Substitutions in a nanobody directed at a phage protein

The target was a phage protein, possibly a single domain of it, and the binder was a nanobody (VHH) of 120 residues.

Target sequence: MNQLLPQEVVDQIMREEQHFAAAPQAFFEVWKRGVEIAGPQWFGDGTREGLNQAKSKWDLRPDMLRANDALGVLSSGERMFLSAMFSFYNAREGGAMLKRCHFQGLSDFDGLDLQRRQVIADLLLNYSGW

Starting binder sequence: QVKLQQSGGGLVQPGGSLRLSCAASESSSRIIDAGWYRQAPGNQRELVATIFPDGRIKYADSVKGRFTISRDNAKNTVYLQMNNLEPGDTAVYYCNLLVPEDPHNNDYYWGQGTQVTVSS

Co-folded model of the target and the binder:
Amino acid sequence: MNQLLPQEVVDQIMREEQHFAAAPQAFFEVWKRGVEIAGPQWFGDGTREGLNQAKSKWDLRPDMLRANDALGVLSSGERMFLSAMFSFYNAREGGAMLKRCHFQGLSDFDGLDLQRRQVIADLLLNYSGW
Amino acid sequence: QVKLQQSGGGLVQPGGSLRLSCAASESSSRIIDAGWYRQAPGNQRELVATIFPDGRIKYADSVKGRFTISRDNAKNTVYLQMNNLEPGDTAVYYCNLLVPEDPHNNDYYWGQGTQVTVSS
């Protein structure tokens, strides 16, 4: 199909296909880094052991109930980052959490350090639904 | 909206057995992930057992070998079979089911809770 496409177009298509084929595993690795930064208490069984033994993103799924109870005790940057992570799991609830952080758009991430910014960016690049 | 109905539970003597059930609406839900949690008075809620979307099952160490989690997808129901019960198993047990309509919104639902009391 499309045997007449220029080689550089074919090469680009192949690079994109390779990226998306690897994206689920890459997402999980980035998710683990995010959990390390945000704290394991908000994810999975809430333990360091659970984080260390996780085999998939399902082992580190957001604990929406616990996080909503604790948002008031986190710093603004901590809340923003946690909320951004949760929005990849549940867009409605994570979006509502972001709104409570006064998030209006991506420029509001300018208060986050480089490490947190890189996690959010890498999650986006590798996300294709949970 | 999805509603969860728990059943089972009650008072049993040490060594006894109970089976808990947690049913969700068939027409509006497909269980992707299921878990059982318990909470004794004055304690934090703790995970008891989980069935993951990939089919893996995880148990808390305290119940491994005595409890069995299972599900019946045709009935949209999750079960917890509890054998060889001990007084330390006394708690309110909650099911927690993931029934998303799409991969962007993973909504969890909690059952109402079922009291299990193990006493001599």

The site combined helical residues of the target, including W58, D59, L65 and Y89, with loop residues such as D45, R61, N90 and Y127 through W130. Numbering runs sequentially along each chain and follows no antibody scheme. All structures and changes in binding described here were computed, and none was measured.

At the start, the binder's I32, F52, P53 and L98 gathered around the target's W58. Binder residues D33, R56, K58 and D107 formed salt bridges with the target's R61, D59, D45 and R92, respectively, and CDR3 ran along target residues Y89 to R92. This was the first baseline. Each design was made from the baseline, meaning the best so far, and compared with it.

Predicted binding after D107Y in CDR3 deteriorated sharply. The aspartate had made a hydrogen bond to the target's N90 and a salt bridge with its R92. Tyrosine removed the charge and added bulk, either of which may have mattered, but the variant could not be placed reliably on the target. The baseline stayed.

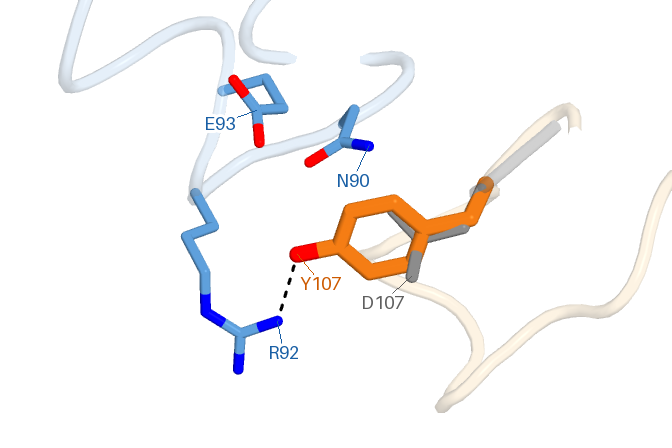
D107Y beside the target's N90, R92 and E93, with the old side chain in gray, the new one in orange and target residues in blue. Each close-up shows one of several predicted models, with close polar atoms joined by dashes; the description keeps to bonds found in a majority of the models.

The modelled outcome of P53S/H104F was a loss, and the pair was dropped. P53 in CDR2 had rested against the target's W58, while H104 in CDR3 had lain against the target's Y127 and shared a backbone hydrogen bond with its A91. Serine offers less nonpolar surface than proline, and phenylalanine lacks histidine's polar nitrogens. With the new binding geometry uncertain, neither substitution could be singled out.

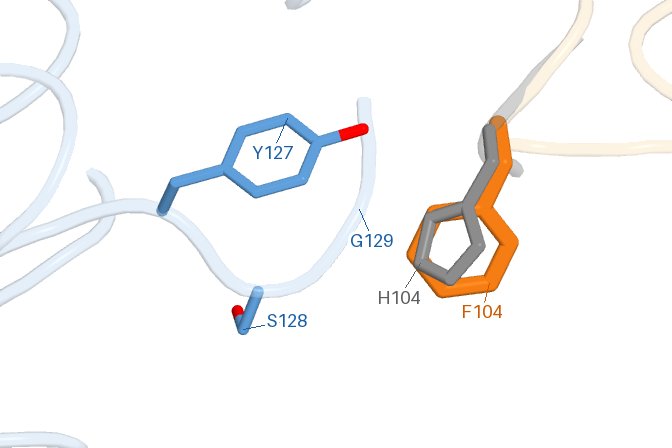
H104F with the target's Y127, S128 and G129.

There was reason to expect that F52E/N105F made binding much weaker. F52 in CDR2 had covered the target's W58 and D59, so glutamate would put a negative charge beside an aromatic ring and another acid. N105 in CDR3 had hydrogen-bonded to the target backbone at A91 and R92, which a phenylalanine side chain cannot do. Either change could explain the result, but no dependable structure emerged, and both were discarded.

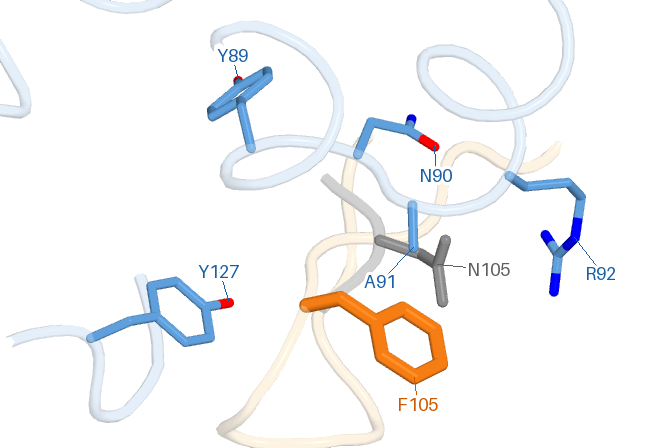
N105F with the target's Y89, N90, A91, R92 and Y127.

The D33N variant's predicted affinity increased. In CDR1, the aspartate's salt bridge with the target's R61 gave way to a hydrogen bond, and the asparagine also leaned against the target's W58. Elsewhere, the binder's N96 gained a hydrogen bond to R61, and its N106 gained a backbone hydrogen bond to the target's Y89. A neutral residue may have suited the edge of the tryptophan ring better than an acid. This design became the baseline.

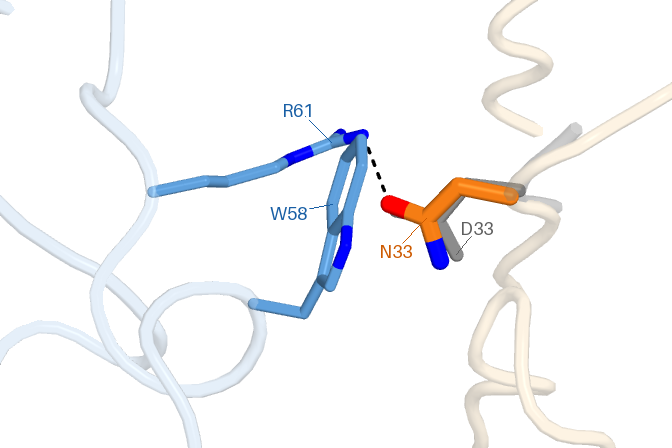
D33N with the target's W58 and R61.

Computed binding after K58M/H104V deteriorated greatly, so the baseline held. Methionine could not keep the salt bridge between the binder's K58, in CDR2, and the target's D45. Valine removed the histidine ring, which in this baseline both touched and hydrogen-bonded to the target's Y127. The modelled complex was too uncertain to show which loss counted for more.

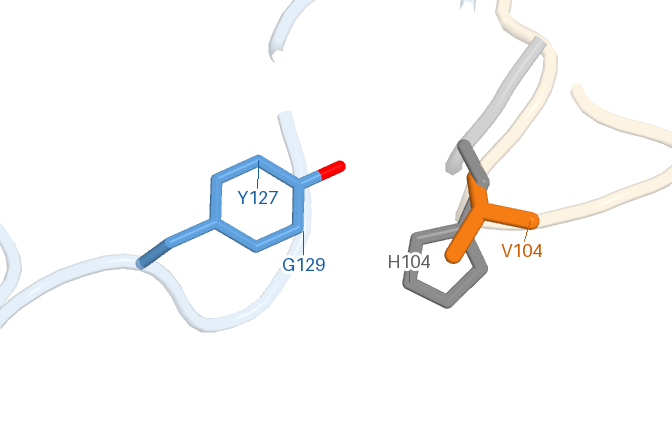
H104V with the target's Y127 and G129.

The predicted outcome of D107Y, now alongside the binder's N33, was a large loss. The aspartate still engaged the target's N90 and R92, although it also sat near the like charge of the target's E93. Any relief from that repulsion was apparently insufficient. Again no reliable placement was found, and the substitution was not kept.

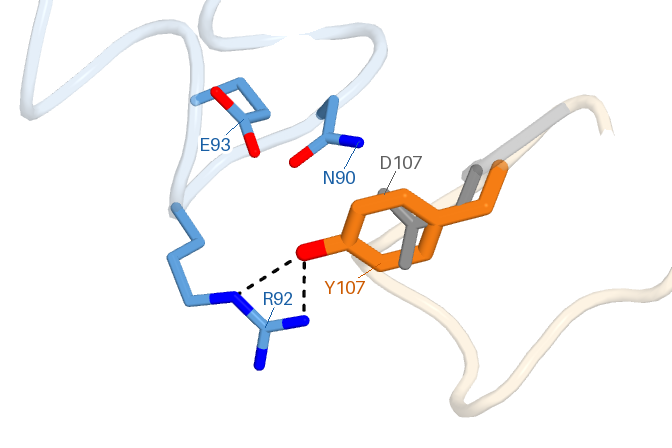
D107Y with the target's N90, R92 and E93.

L98F/D107E, both in CDR3, was expected to make binding weaker. Phenylalanine extended the leucine's contact with the target's W58 to its Y89 and W130. Glutamate kept the salt bridge with the target's R92 and cleared its E93, but gave up the hydrogen bond to its N90. The binder's N106 also lost a backbone hydrogen bond to Y89. The larger side chains may have nudged the loop out of position, and the pair was set aside.

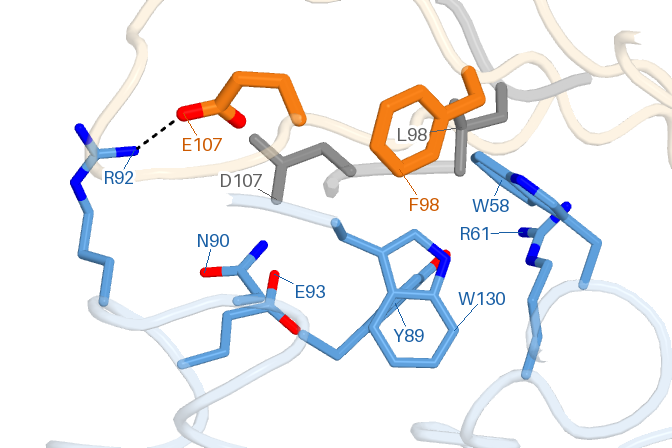
L98F/D107E with the target's W58, R61, Y89, N90, R92, E93 and W130.

The K58H/D107S variant's modelled affinity decreased steeply, and it was not carried forward. Histidine is shorter than lysine and mostly neutral, making it a poor partner for the target's D45, while serine has no charge to offer the target's R92. Losing both salt bridges together was a plausible cause, though the variant gave no trustworthy structure to check.

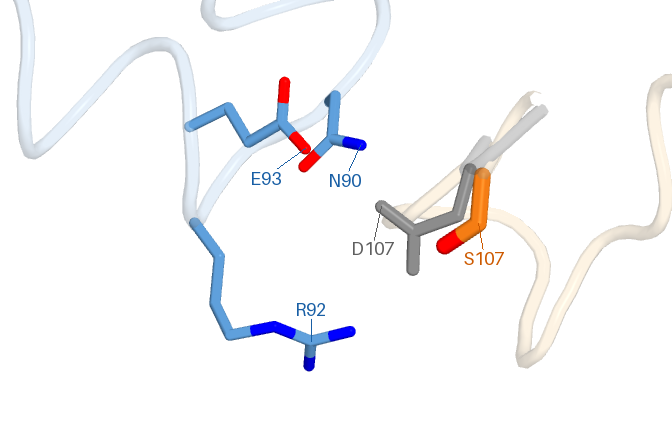
D107S with the target's N90, R92 and E93.

Predicted binding after Y108D in CDR3 improved. The tyrosine had lain against the target's R61, M64 and Y89 and hydrogen-bonded to its backbone at P62, M64 and L65. Aspartate replaced these contacts with a salt bridge to R61 and a hydrogen bond to Y89. The binder's N33 lost its hydrogen bond to R61, and its N106 traded a backbone hydrogen bond with Y89 for one with the target's N90. Pairing the arginine's charge from this position appeared to be worth more than the ring's broad contact. This became the baseline.

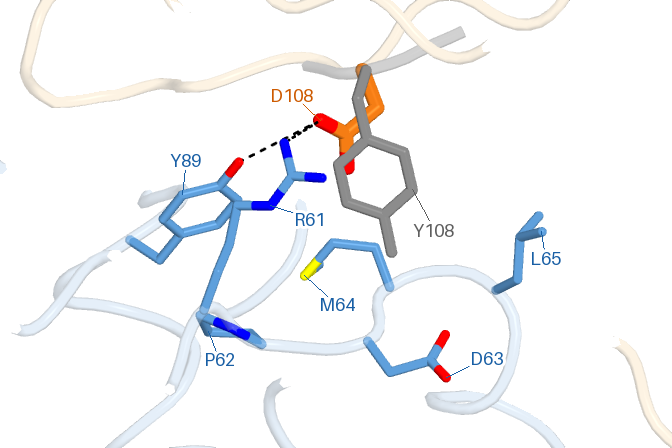
Y108D with the target's R61, P62, D63, M64, L65 and Y89.

The computed outcome of D107Y, made next to the binder's D108, was essentially no change. Tyrosine rested against the target's N90 and hydrogen-bonded to its R92 in place of the salt bridge. The binder's N33, R45 and N105 lost contact with the target's W58, L65 and R92, respectively. Only Y108D separated this design from the previous D107Y variant, so tolerance at position 107 depended on its neighbor, perhaps because D108 now anchored the loop. The baseline kept D107.

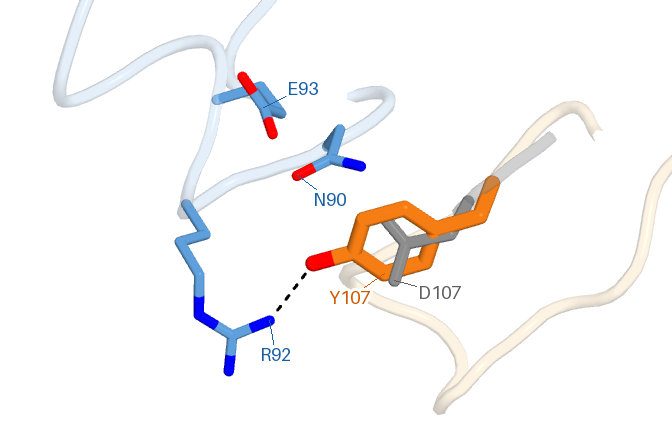
D107Y with the target's N90, R92 and E93.

There was reason to expect that P53R made binding weaker. Arginine touched the target's W58 as proline had, and the binder's R45 gained a backbone hydrogen bond to the target's R66, so the contacts did not explain the loss. Proline's rigidity may have helped to shape CDR2, and it was retained.

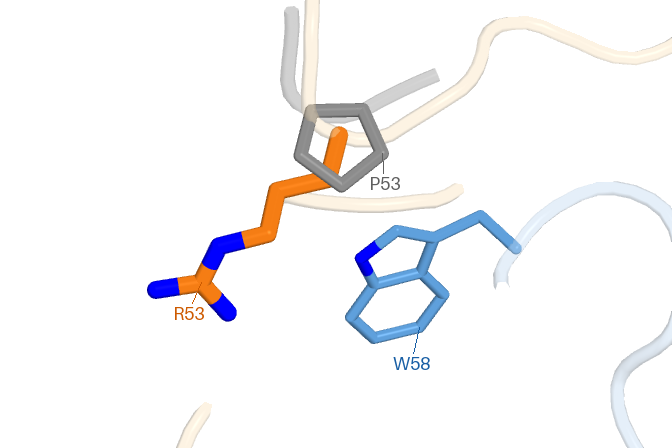
P53R with the target's W58.

The N106P variant's predicted affinity decreased. In CDR3, the asparagine had hydrogen-bonded to the target's Y89 backbone through both its main chain and its side chain, and had touched the target's W130. Proline, which has no hydrogen-bond donor, kept only contact with Y89 and a backbone hydrogen bond to the target's N90. The binder's D107 and D108 also lost their hydrogen bonds to N90 and Y89, suggesting that N106 organized its neighbors. The baseline was unchanged.

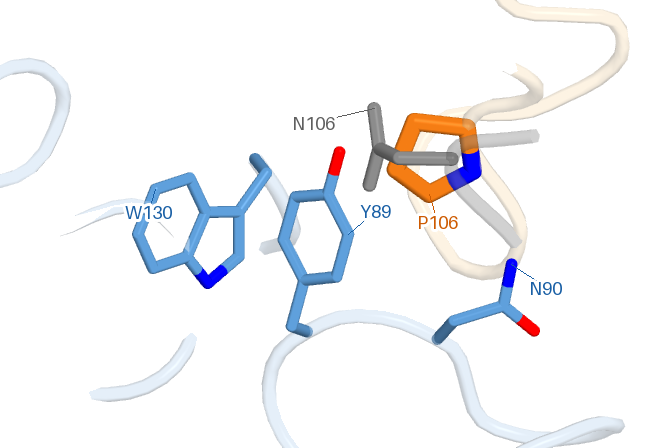
N106P with the target's Y89, N90 and W130.

Modelled binding after N106D deteriorated severely. Aspartate lost the bonds to the target's Y89 and only grazed its N90 and W130, while the binder's P103 lost its backbone bond with W130 and its H104 left the target's Y127. Although similar to asparagine in shape, aspartate cannot donate a side-chain hydrogen bond and would repel a backbone carbonyl. Both replacements thus pointed to a need for the amide, and N106 stayed.

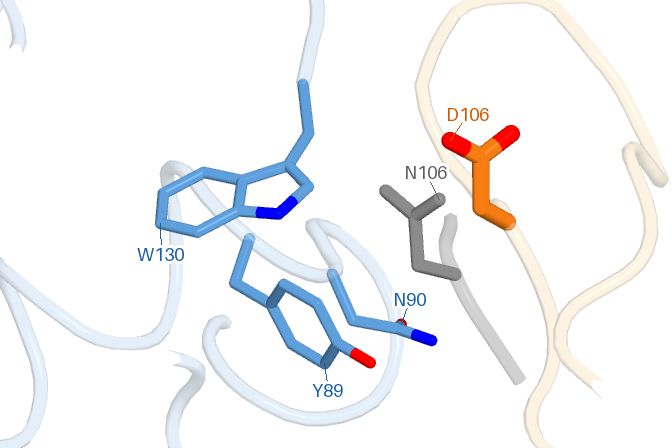
N106D with the target's Y89, N90 and W130.

The predicted outcome of N33S/P103K was an improvement. Serine gave up the asparagine's contact with the target's W58 and only brushed its R61. Lysine in CDR3 kept the proline's backbone hydrogen bond with the target's W130 and added contact with its G129. The loop may have settled better without proline, but the gain could not be assigned to either substitution. Both entered the baseline.

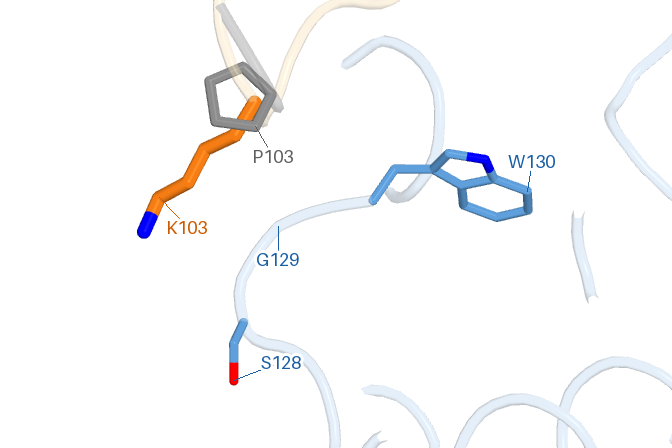
P103K with the target's S128, G129 and W130.

D108E was expected to make binding neither stronger nor weaker. Glutamate preserved the salt bridge with the target's R61 and the hydrogen bond to its Y89, and its longer chain also lay against Y89. The acidic group seemed to matter more than its reach. The baseline kept D108.

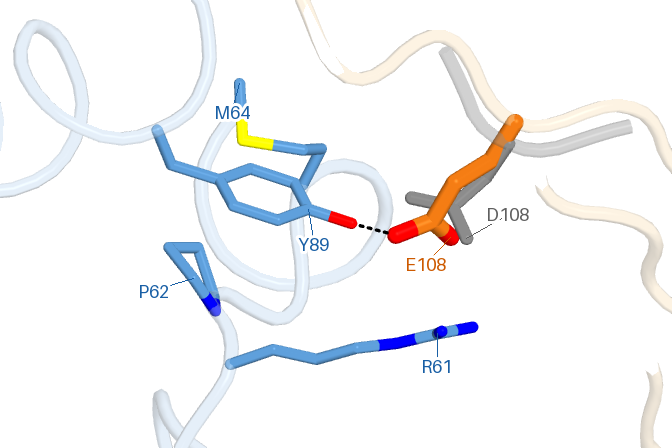
D108E with the target's R61, P62, M64 and Y89.

The L98I/D107Y variant's computed affinity increased. Isoleucine touched the target's W58 and R61 as leucine had, and tyrosine again exchanged the aspartate's bonds for contact with the target's N90 and a hydrogen bond to its R92. The binder's framework residue Y37 gained a hydrogen bond to R61. D107Y alone had been neutral on an earlier baseline, but positions 33 and 103 had changed since, so L98I could not be given sole credit. Both substitutions were kept.

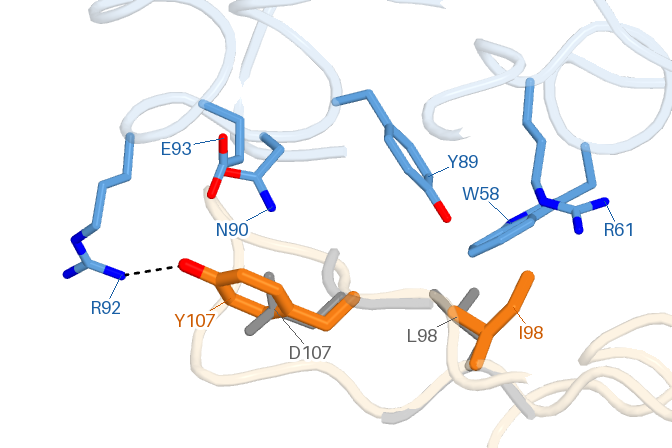
L98I/D107Y with the target's W58, R61, Y89, N90, R92 and E93.

That design was the best overall. It differed from the start by D33S/L98I/P103K/D107Y/Y108D, was predicted to bind far better, and had a confidently modelled interface.

Final binder sequence: QVKLQQSGGGLVQPGGSLRLSCAASESSSRIISAGWYRQAPGNQRELVATIFPDGRIKYADSVKGRFTISRDNAKNTVYLQMNNLEPGDTAVYYCNLIVPEDKHNNYDYWGQGTQVTVSS

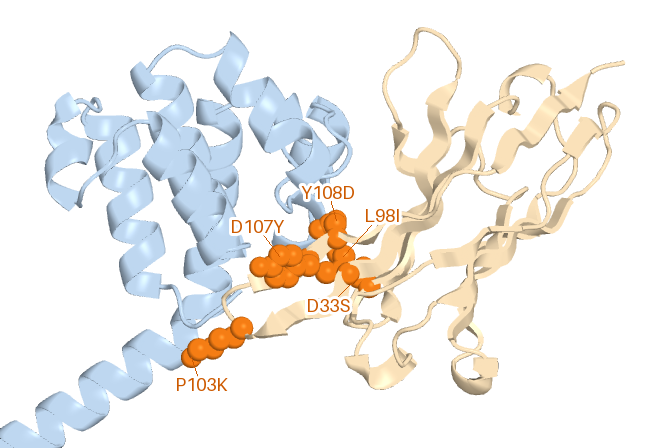
The whole final complex, with the target in pale blue, the binder in pale orange and the side chains that differ from the start as orange spheres.

The predictions favored nonpolar cover for the target's W58 from binder residues I32, F52, P53 and an aliphatic side chain at 98. They favored meeting the target's R61 with either acid at binder position 108, supported by hydrogen bonds from Y37 and N96, with a small neutral residue at 33. In CDR3, the clearest preference was for asparagine at 106 against the target's Y89 backbone, while lysine at 103 preserved the backbone bond with the target's W130. The binder's F52, K58, H104 and N105 appeared worth keeping, although they were changed only in paired substitutions.

The target's R92 had an acidic partner even in the best design, where the binder's E101 supplied the salt bridge, and tyrosine at 107 was tolerated only once D108 was present. The predictions argued against proline or aspartate at binder position 106, against arginine at 53, and against removing the charge at 107 while 108 was still tyrosine.